The target was a protein containing a GST N-terminal domain. Its site was a largely helical surface, bordered by loops and strands, and the binder was a 64-residue miniprotein with three helices.

Target sequence: MSDTTSRPIVYFKNNCPFCLKVKLFLLEAGMMDDVEIREFEPGSKQEKEIRAELDTRLEKVSFPSAQLEPGRYIAESDDIIAFLAARSGREPASMPVLNNYVEGALKPMLKLWKENLELKAAAA

Starting binder: QSVFDVMYREMKSMLEQAARDPVEFIQGVYGDDEELSPEEARRLMERLMEVMERFLREGERERQ

Computed backbone of the complex, before any changes:
Amino acid sequence: MSDTTSRPIVYFKNNCPFCLKVKLFLLEAGMMDDVEIREFEPGSKQEKEIRAELDTRLEKVSFPSAQLEPGRYIAESDDIIAFLAARSGREPASMPVLNNYVEGALKPMLKLWKENLELKAAAA
Amino acid sequence: QSVFDVMYREMKSMLEQAARDPVEFIQGVYGDDEELSPEEARRLMERLMEVMERFLREGERERQ
């Protein structure tokens, strides 16, 4: 309604696999103009500013994160996608590029991490 | 520019960062809370890069 109504803000770290998951959802849903994106390079001034903002709002700062409306912050890529999906009526399960990325790259990387944790536990 | 092309470009950027700064990349995927020895980080990164390289290679074949 009002031109002053704030858009959700999403916070992305460059080269972050979970941030890419959210970005692909936005792209395939046609929602890139429906959110404000604040993206930063690790080590930059922008990182410091974003972390300072989020540190006052989240128990643990992580990326991606989002401000859904003024004063309401969440983290976790799947929670952010669920919010955006509900807002747009678009289903992540129907998005071929997103699903190709999740199944072909993201899940295999997470499996390697899980295996690493199991090896560490066995060696303890 | 298609959504697939964006994904492909972003994955190439991730692979380049992983090669350049493995610890920073691993911390970005798994968080800062887990401490990794240099040897553990090297071995894990080699496997992560293989996943990304395979994904990119399969993506090239599909674009052709």
């Amino acid at each position: 309604m009002s031109d002053t109504t704030s858009r959700p803000i999403v916070y992305f770290k460059n080269n972050c696999p979970f941030c890419l998951k959210v970005k692909l959802f936005l792209l395939e849903a046609g929602m890139m103009d429906d959110v404000e994106i604040r993206e930063f390079e690790p080590g930059s001034k922008q990182e410091k500013e974003i972390r300072a903002e989020l540190d006052t709002r989240l128990e643990k700062v992580s990326f991606p994160s989002a401000q859904l409306e003024p004063g309401r912050y969440i983290a976790e890529s799947d929670d952010i996608i669920a919010f955006l999906a509900a807002r747009s009526g678009r289903e992540p399960a129907s998005m071929p590029v997103l699903n190709n990325y999740v199944e072909g790259a993201l899940k295999p990387m997470l499996k390697l991490w899980k295996e690493n944790l199991e090896l560490k536990a066995a060696a303890a | 520019q298609s959504v697939f092309d964006v994904m492909y470009r972003e994955m190439k950027s991730m692979l380049e960062q992983a090669a350049r700064d493995p610890v920073e990349f691993i911390q970005g995927v798994y968080g800062d809370d887990e401490e990794l020895s240099p040897e553990e980080a090297r071995r894990l990164m080699e496997r992560l890069m293989e996943v990304m390289e395979r994904f990119l290679r399969e993506g090239e074949r599909e674009r052709q």

Nothing here was measured: every structure and every outcome was a computed prediction.

## Step 1: positions 30 and 36

We began with Tyr30→His and Leu36→Ile in the binder, which modelling placed level with the starting design. Tyr30 had hydrogen-bonded to the backbone of the target's Met109 and lain against Leu110 and Trp113. Histidine kept only Trp113, now with a hydrogen bond, while Ile36 loosened its hold on that ring. A new contact from the binder's Ile26 to Trp113 may have compensated.

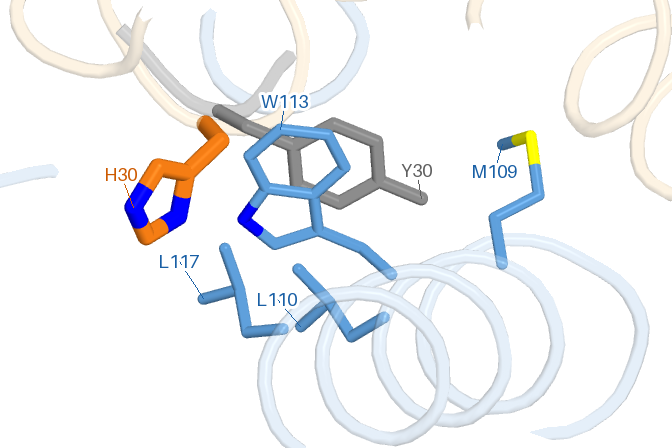
Tyr30→His near the target's Met109, Leu110 and Trp113, with the old side chain gray, the new one orange and target residues blue. Each close-up shows one of several predicted models, with close polar atoms joined by dashes; the description keeps to bonds found in a majority of the models.

## Step 2: positions 14 and 55

The Met14→Leu, Phe55→His variant looked like a worse predicted binder than the best design so far. In helix 1, Leu14 traded the target's Leu20 for Cys16. In helix 3, His55 hydrogen-bonded to the target's Asn100 but lost Tyr101. Both gave up a hydrophobic partner, so either could have been responsible.

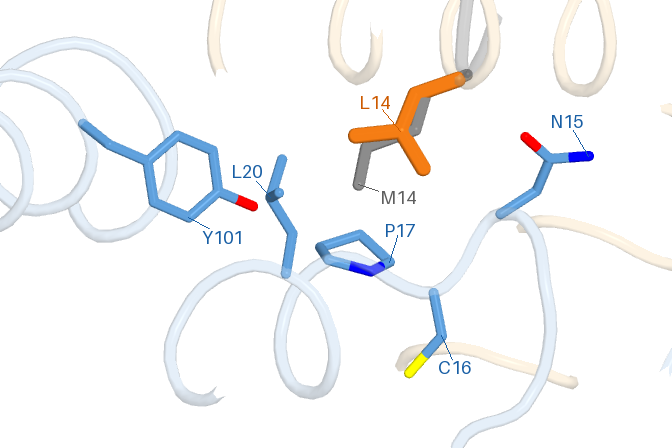
Met14→Leu beside the target's Asn15, Cys16, Pro17 and Leu20.

## Step 3: positions 25 and 55

The bottom line on Phe25→Leu with Phe55→Met was far poorer predicted binding. Leu25 still met the target's Pro17, but Met55 lost Ala105, and the binder's Met11 and Val51 lost contacts too. Perhaps a flexible chain could not fill the flat patch that Phe55 had covered, though the edit at 25 may have contributed.

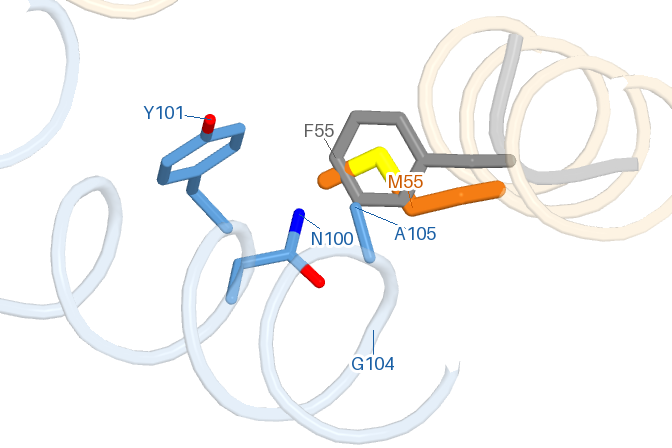
Phe55→Met against the target's Asn100, Tyr101, Gly104 and Ala105.

## Step 4: positions 10 and 30

Next came Glu10→Leu and Tyr30→Met, computed to bind about as tightly as the best design so far. Leu10 stayed against the target's Leu20 but gave up the salt bridge to Lys23, and Met30 reached only Trp113. Neither the bridge nor the tyrosine's hydrogen bond seemed indispensable.

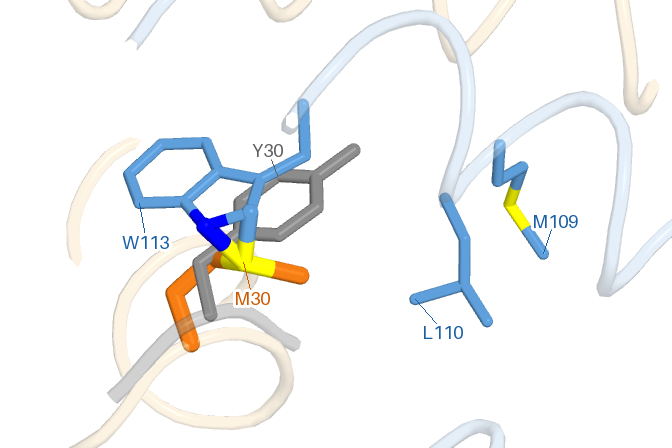
Tyr30→Met beside the target's Met109, Leu110 and Trp113.

## Step 5: positions 3 and 30

For Val3→Phe with Tyr30→Leu, the predicted verdict was neutral. The larger Phe3 met the same target residues as valine had: Leu27, Glu28 and Val97. Leu30 kept only Trp113, while the binder's Phe4 settled against the target's Val97 and Asn100.

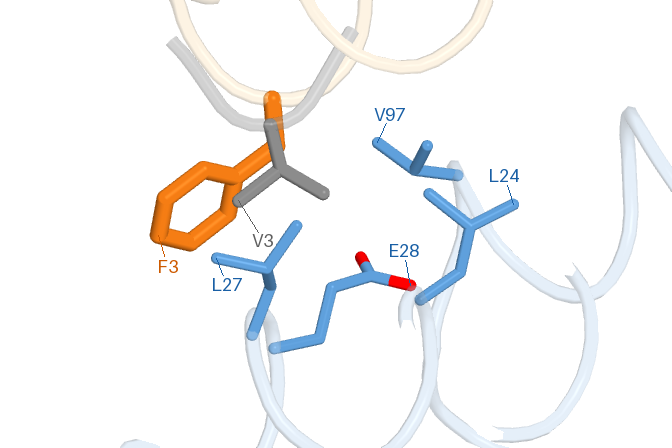
Val3→Phe among the target's Leu24, Leu27, Glu28 and Val97.

## Step 6: positions 13 and 47

The Ser13→Arg, Arg47→Lys variant was modelled as about as good a binder as the best design so far. Arg13 lost serine's hydrogen bond to the target's Asn15. Lys47 still rested on the target's Leu112 but no longer paired with Glu115. These polar links apparently contributed little, perhaps because water competes for such groups.

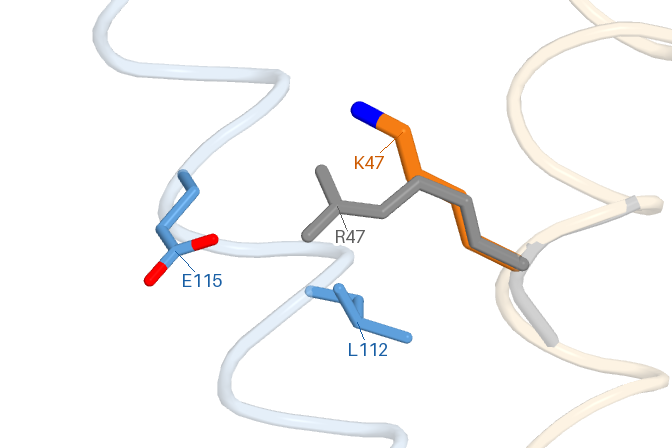
Arg47→Lys near the target's Leu112 and Glu115.

## Step 7: positions 4 and 24

Modelling put Phe4→Trp with Glu24→Ile level with the best design so far. Both original residues had only grazed the target. Trp4 now lay against its Pro96, Val97 and Asn100, and Ile24 against Pro42. However, the binder's Met11 and Met14 both left the target's Leu20, possibly cancelling the gains.

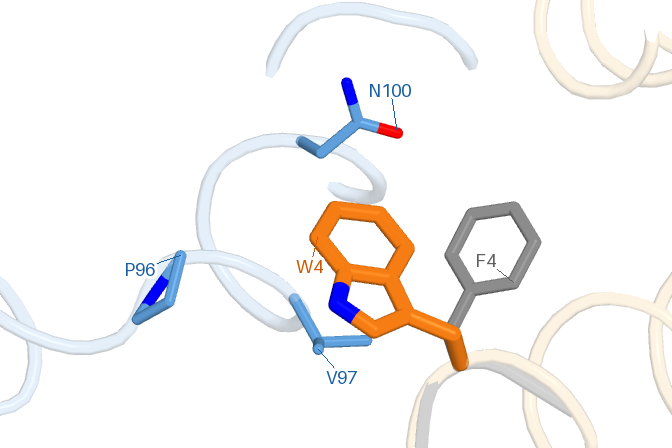
Phe4→Trp beside the target's Pro96, Val97 and Asn100.

## Step 8: positions 30 and 47

The Tyr30→Leu, Arg47→His variant looked neither better nor worse in predicted binding. Leu30 again kept only the target's Trp113, and His47 retained Leu112 without the salt bridge to Glu115. As with lysine, covering Leu112 seemed to be enough at position 47.

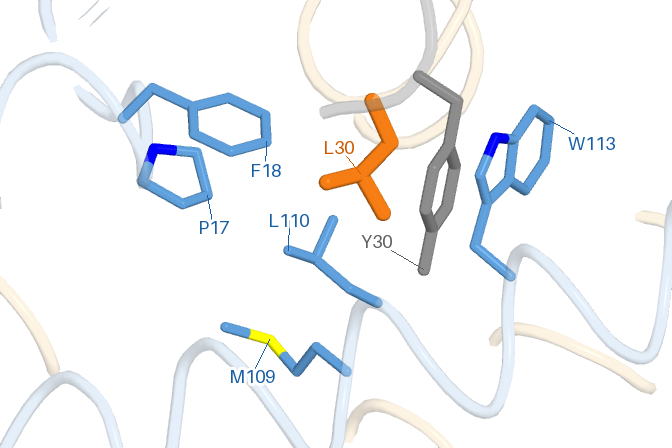
Tyr30→Leu among the target's Pro17, Phe18, Met109, Leu110 and Trp113.

## Step 9: positions 3 and 30

The bottom line on Val3→Ala with Tyr30→Phe was improved predicted binding, and both edits were carried forward. Ala3 kept valine's partners. Phe30 lost the hydrogen bond but held both Leu110 and Trp113 on the target, which histidine, methionine and leucine had not. The binder's Ile26 also reached Trp113. A ring without a hydroxyl plausibly suited this greasy patch, but neither edit was tested alone.

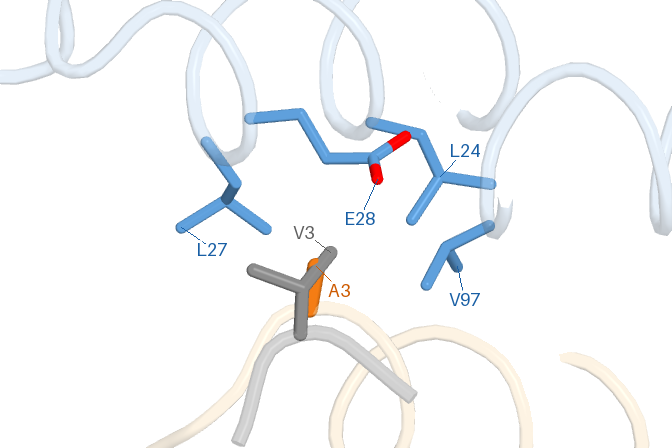
Val3→Ala among the target's Leu24, Leu27, Glu28 and Val97.

## Step 10: positions 30 and 51

Then came Phe30→Asn and Val51→Ile, predicted to bind more loosely than the new best design so far. Small, polar Asn30 lost the target's Leu110, and Ile51 exchanged Ala105 for Leu112. The binder's Glu40 and Arg47 lost polar links as well. An amide may have suited the hydrophobic patch poorly, although Ile51 could share the blame.

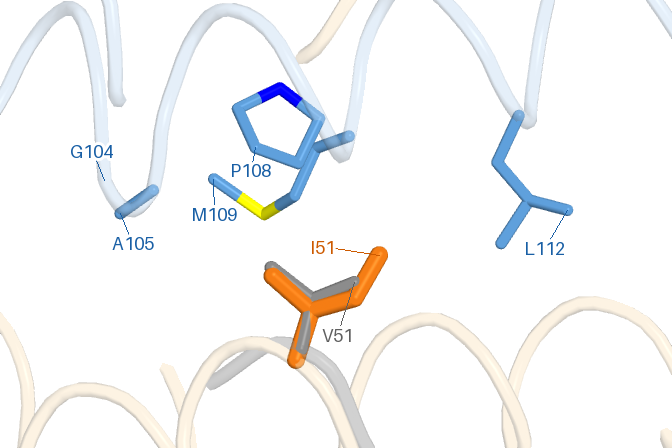
Val51→Ile near the target's Ala105, Pro108, Met109 and Leu112.

## Step 11: positions 48 and 59

For Leu48→Met with Gly59→Glu, both in helix 3, the computed verdict was favorable, and both were kept. The longer Met48 added the target's Trp113 to leucine's partners, Met109 and Leu112. Glu59 reached the target's Asn100, where glycine had made no lasting contact, and the binder's Phe30 gained Phe18 and Met109. Replacing glycine may also have steadied the helix; the credit could not be divided.

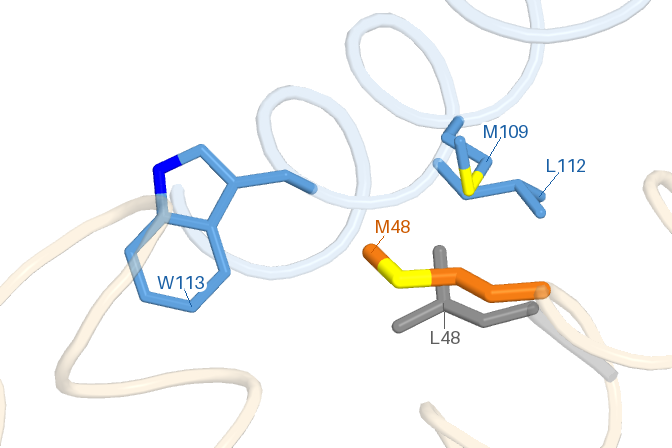
Leu48→Met against the target's Met109, Leu112 and Trp113.

## Step 12: positions 24 and 28

The Glu24→Trp, Gly28→Asp variant was predicted to bind about as well as the updated best design so far. Trp24 found the target's Pro42, and Asp28 added a salt bridge to Lys13 while keeping the backbone hydrogen bond. Meanwhile, the binder's Gln17 left the target's Asn15, perhaps offsetting those additions.

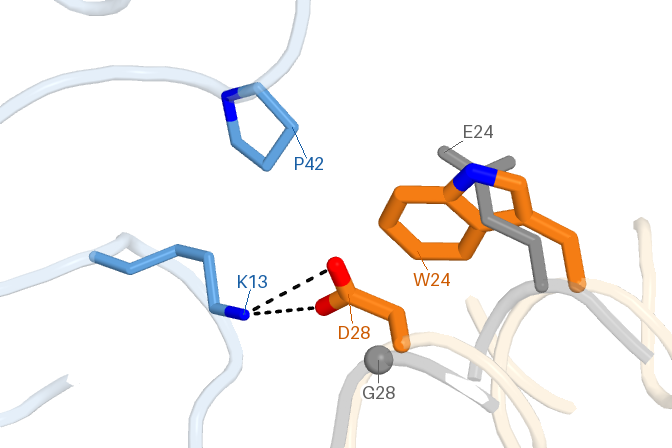
Gly28→Asp and Glu24→Trp near the target's Lys13 and Pro42.

## Step 13: positions 25 and 59

Modelling ranked Phe25→Tyr with Glu59→Asn alongside the best design so far. Tyr25 left the target's Pro17 and hydrogen-bonded to the backbone of Asn15. Asn59 hydrogen-bonded to the target's Asn100, suggesting that position 59 did not need a charge.

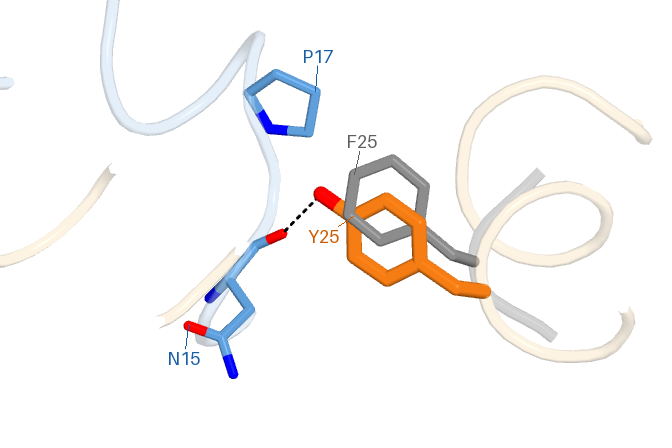
Phe25→Tyr beside the target's Asn15 and Pro17.

## Step 14: positions 4 and 48

The Phe4→Tyr, Met48→Gln variant looked neither stronger nor weaker in the predictions. Tyr4, like phenylalanine, only brushed the target's Val97. Gln48 lost Trp113 but stayed against Met109 and Leu112, and its hydrogen bond to the Met109 backbone may have paid for placing an amide there.

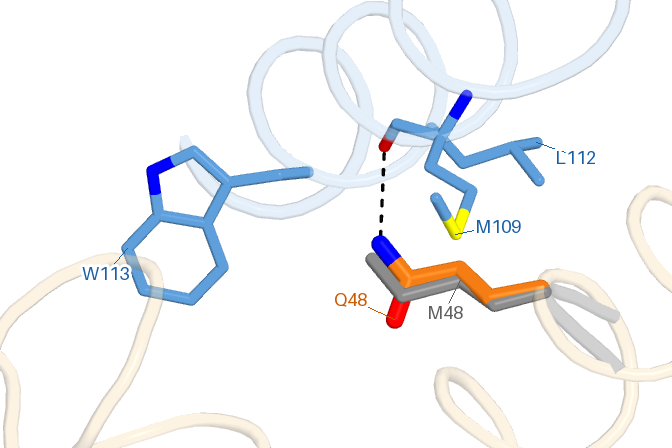
Met48→Gln against the target's Met109, Leu112 and Trp113.

## Step 15: positions 31 and 33

The bottom line on Gly31→Ser with Asp33→Pro was essentially unchanged predicted binding. These loop positions had only skimmed the target, at Trp113 and Lys60 respectively. Ser31 now grazed Lys60 and Pro33 made no lasting contact, so there was probably little to lose.

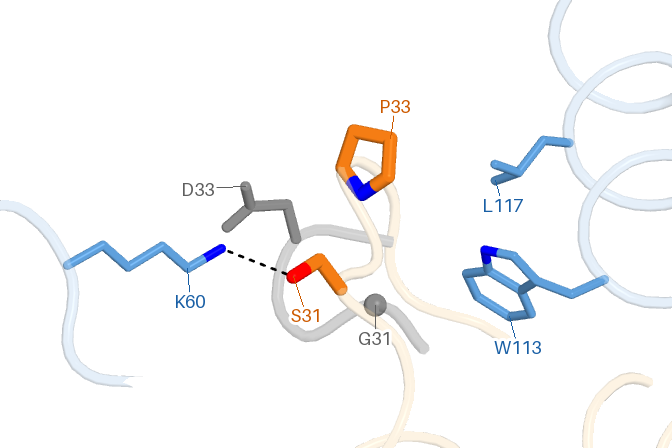
Asp33→Pro and Gly31→Ser near the target's Lys60, Trp113 and Leu117.

## Step 16: positions 36 and 40

Next were Leu36→Val and Glu40→Asp, computed to bind about as tightly as the best design so far. Val36 kept the target's Trp113 but lost Lys120. The shorter Asp40 gave up both the hydrogen bond to Asn116 and the salt bridge to Lys120. The contacts did not explain why this cost so little.

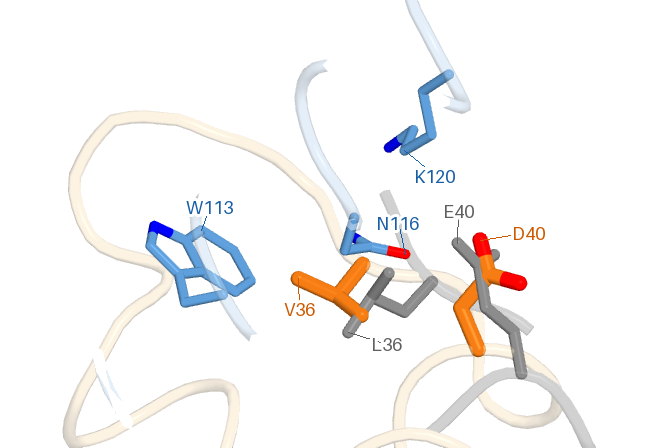
Leu36→Val and Glu40→Asp beside the target's Trp113, Asn116 and Lys120.

## Step 17: positions 24 and 32

For Glu24→Gln with Asp32→Leu, the predicted verdict was neutral. Position 24 stayed clear of the target, and Leu32 dropped aspartate's salt bridge to the target's Lys60 without finding another partner. That charge pair, too, appeared dispensable.

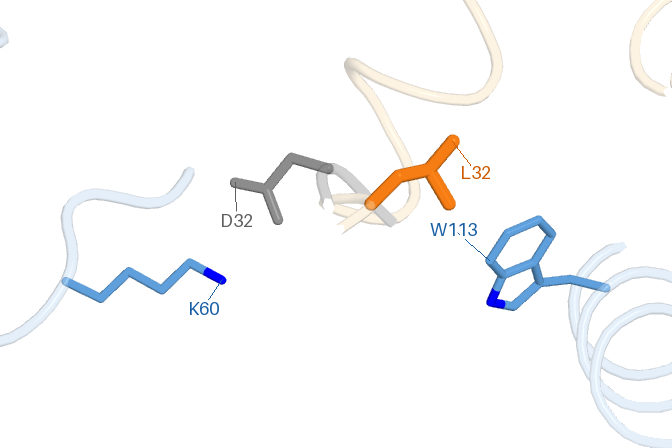
Asp32→Leu near the target's Lys60 and Trp113.

## Step 18: positions 18 and 59

The Ala18→Leu, Glu59→Met variant was modelled as about as good a binder as the best design so far. Leu18, like alanine, made no lasting contact, and Met59 rested on the target's Asn100 as glutamate had. Position 59 thus seemed to accept charged, polar or hydrophobic side chains.

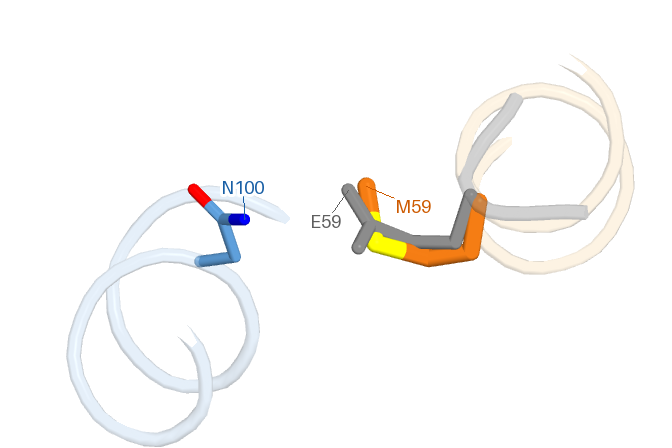
Glu59→Met beside the target's Asn100.

## The final design

The overall best came from step 11 and carried Val3→Ala, Tyr30→Phe, Leu48→Met and Gly59→Glu. It was predicted to bind better than the start, with a confidently modelled interface.

Final binder: QSAFDVMYREMKSMLEQAARDPVEFIQGVFGDDEELSPEEARRLMERMMEVMERFLREEERERQ

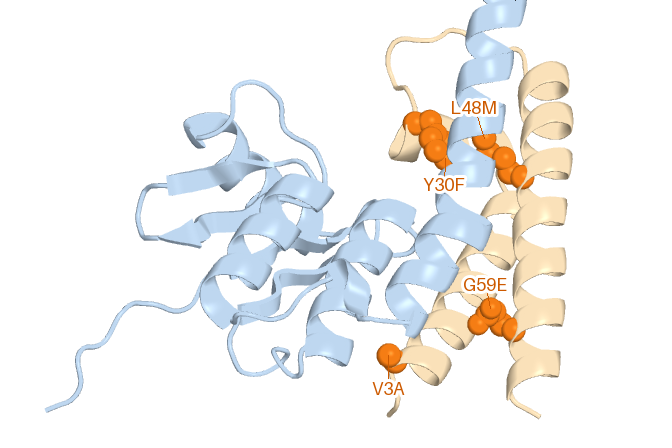
The final complex, with the target pale blue, the binder pale orange and the side chains that differ from the start as orange spheres.

## What this target wants

The predictions favored hydrophobic cover of the target's helices. Phenylalanine at binder position 30 lay against the target's Phe18, Met109, Leu110 and Trp113, with Ile26, Leu44 and Met48 also gathered around Trp113. The binder's Phe55 covered the target's Asn100, Tyr101, Gly104 and Ala105, with Val51 alongside. On helix 1, Met7, Met11 and Met14 covered the target's Tyr101, Leu24 and Leu20. Alanine sufficed at binder position 3, position 48 also accepted glutamine, and position 59 took varied side chains that reached Asn100.

The predictions argued against replacing Phe55, especially by methionine alongside Leu25, and against Asn30 with Ile51 or Leu14 with His55. Because edits came in pairs, those warnings applied most securely to the combinations. Individual salt bridges appeared expendable, and extra contacts at the margins brought no clear predicted gain.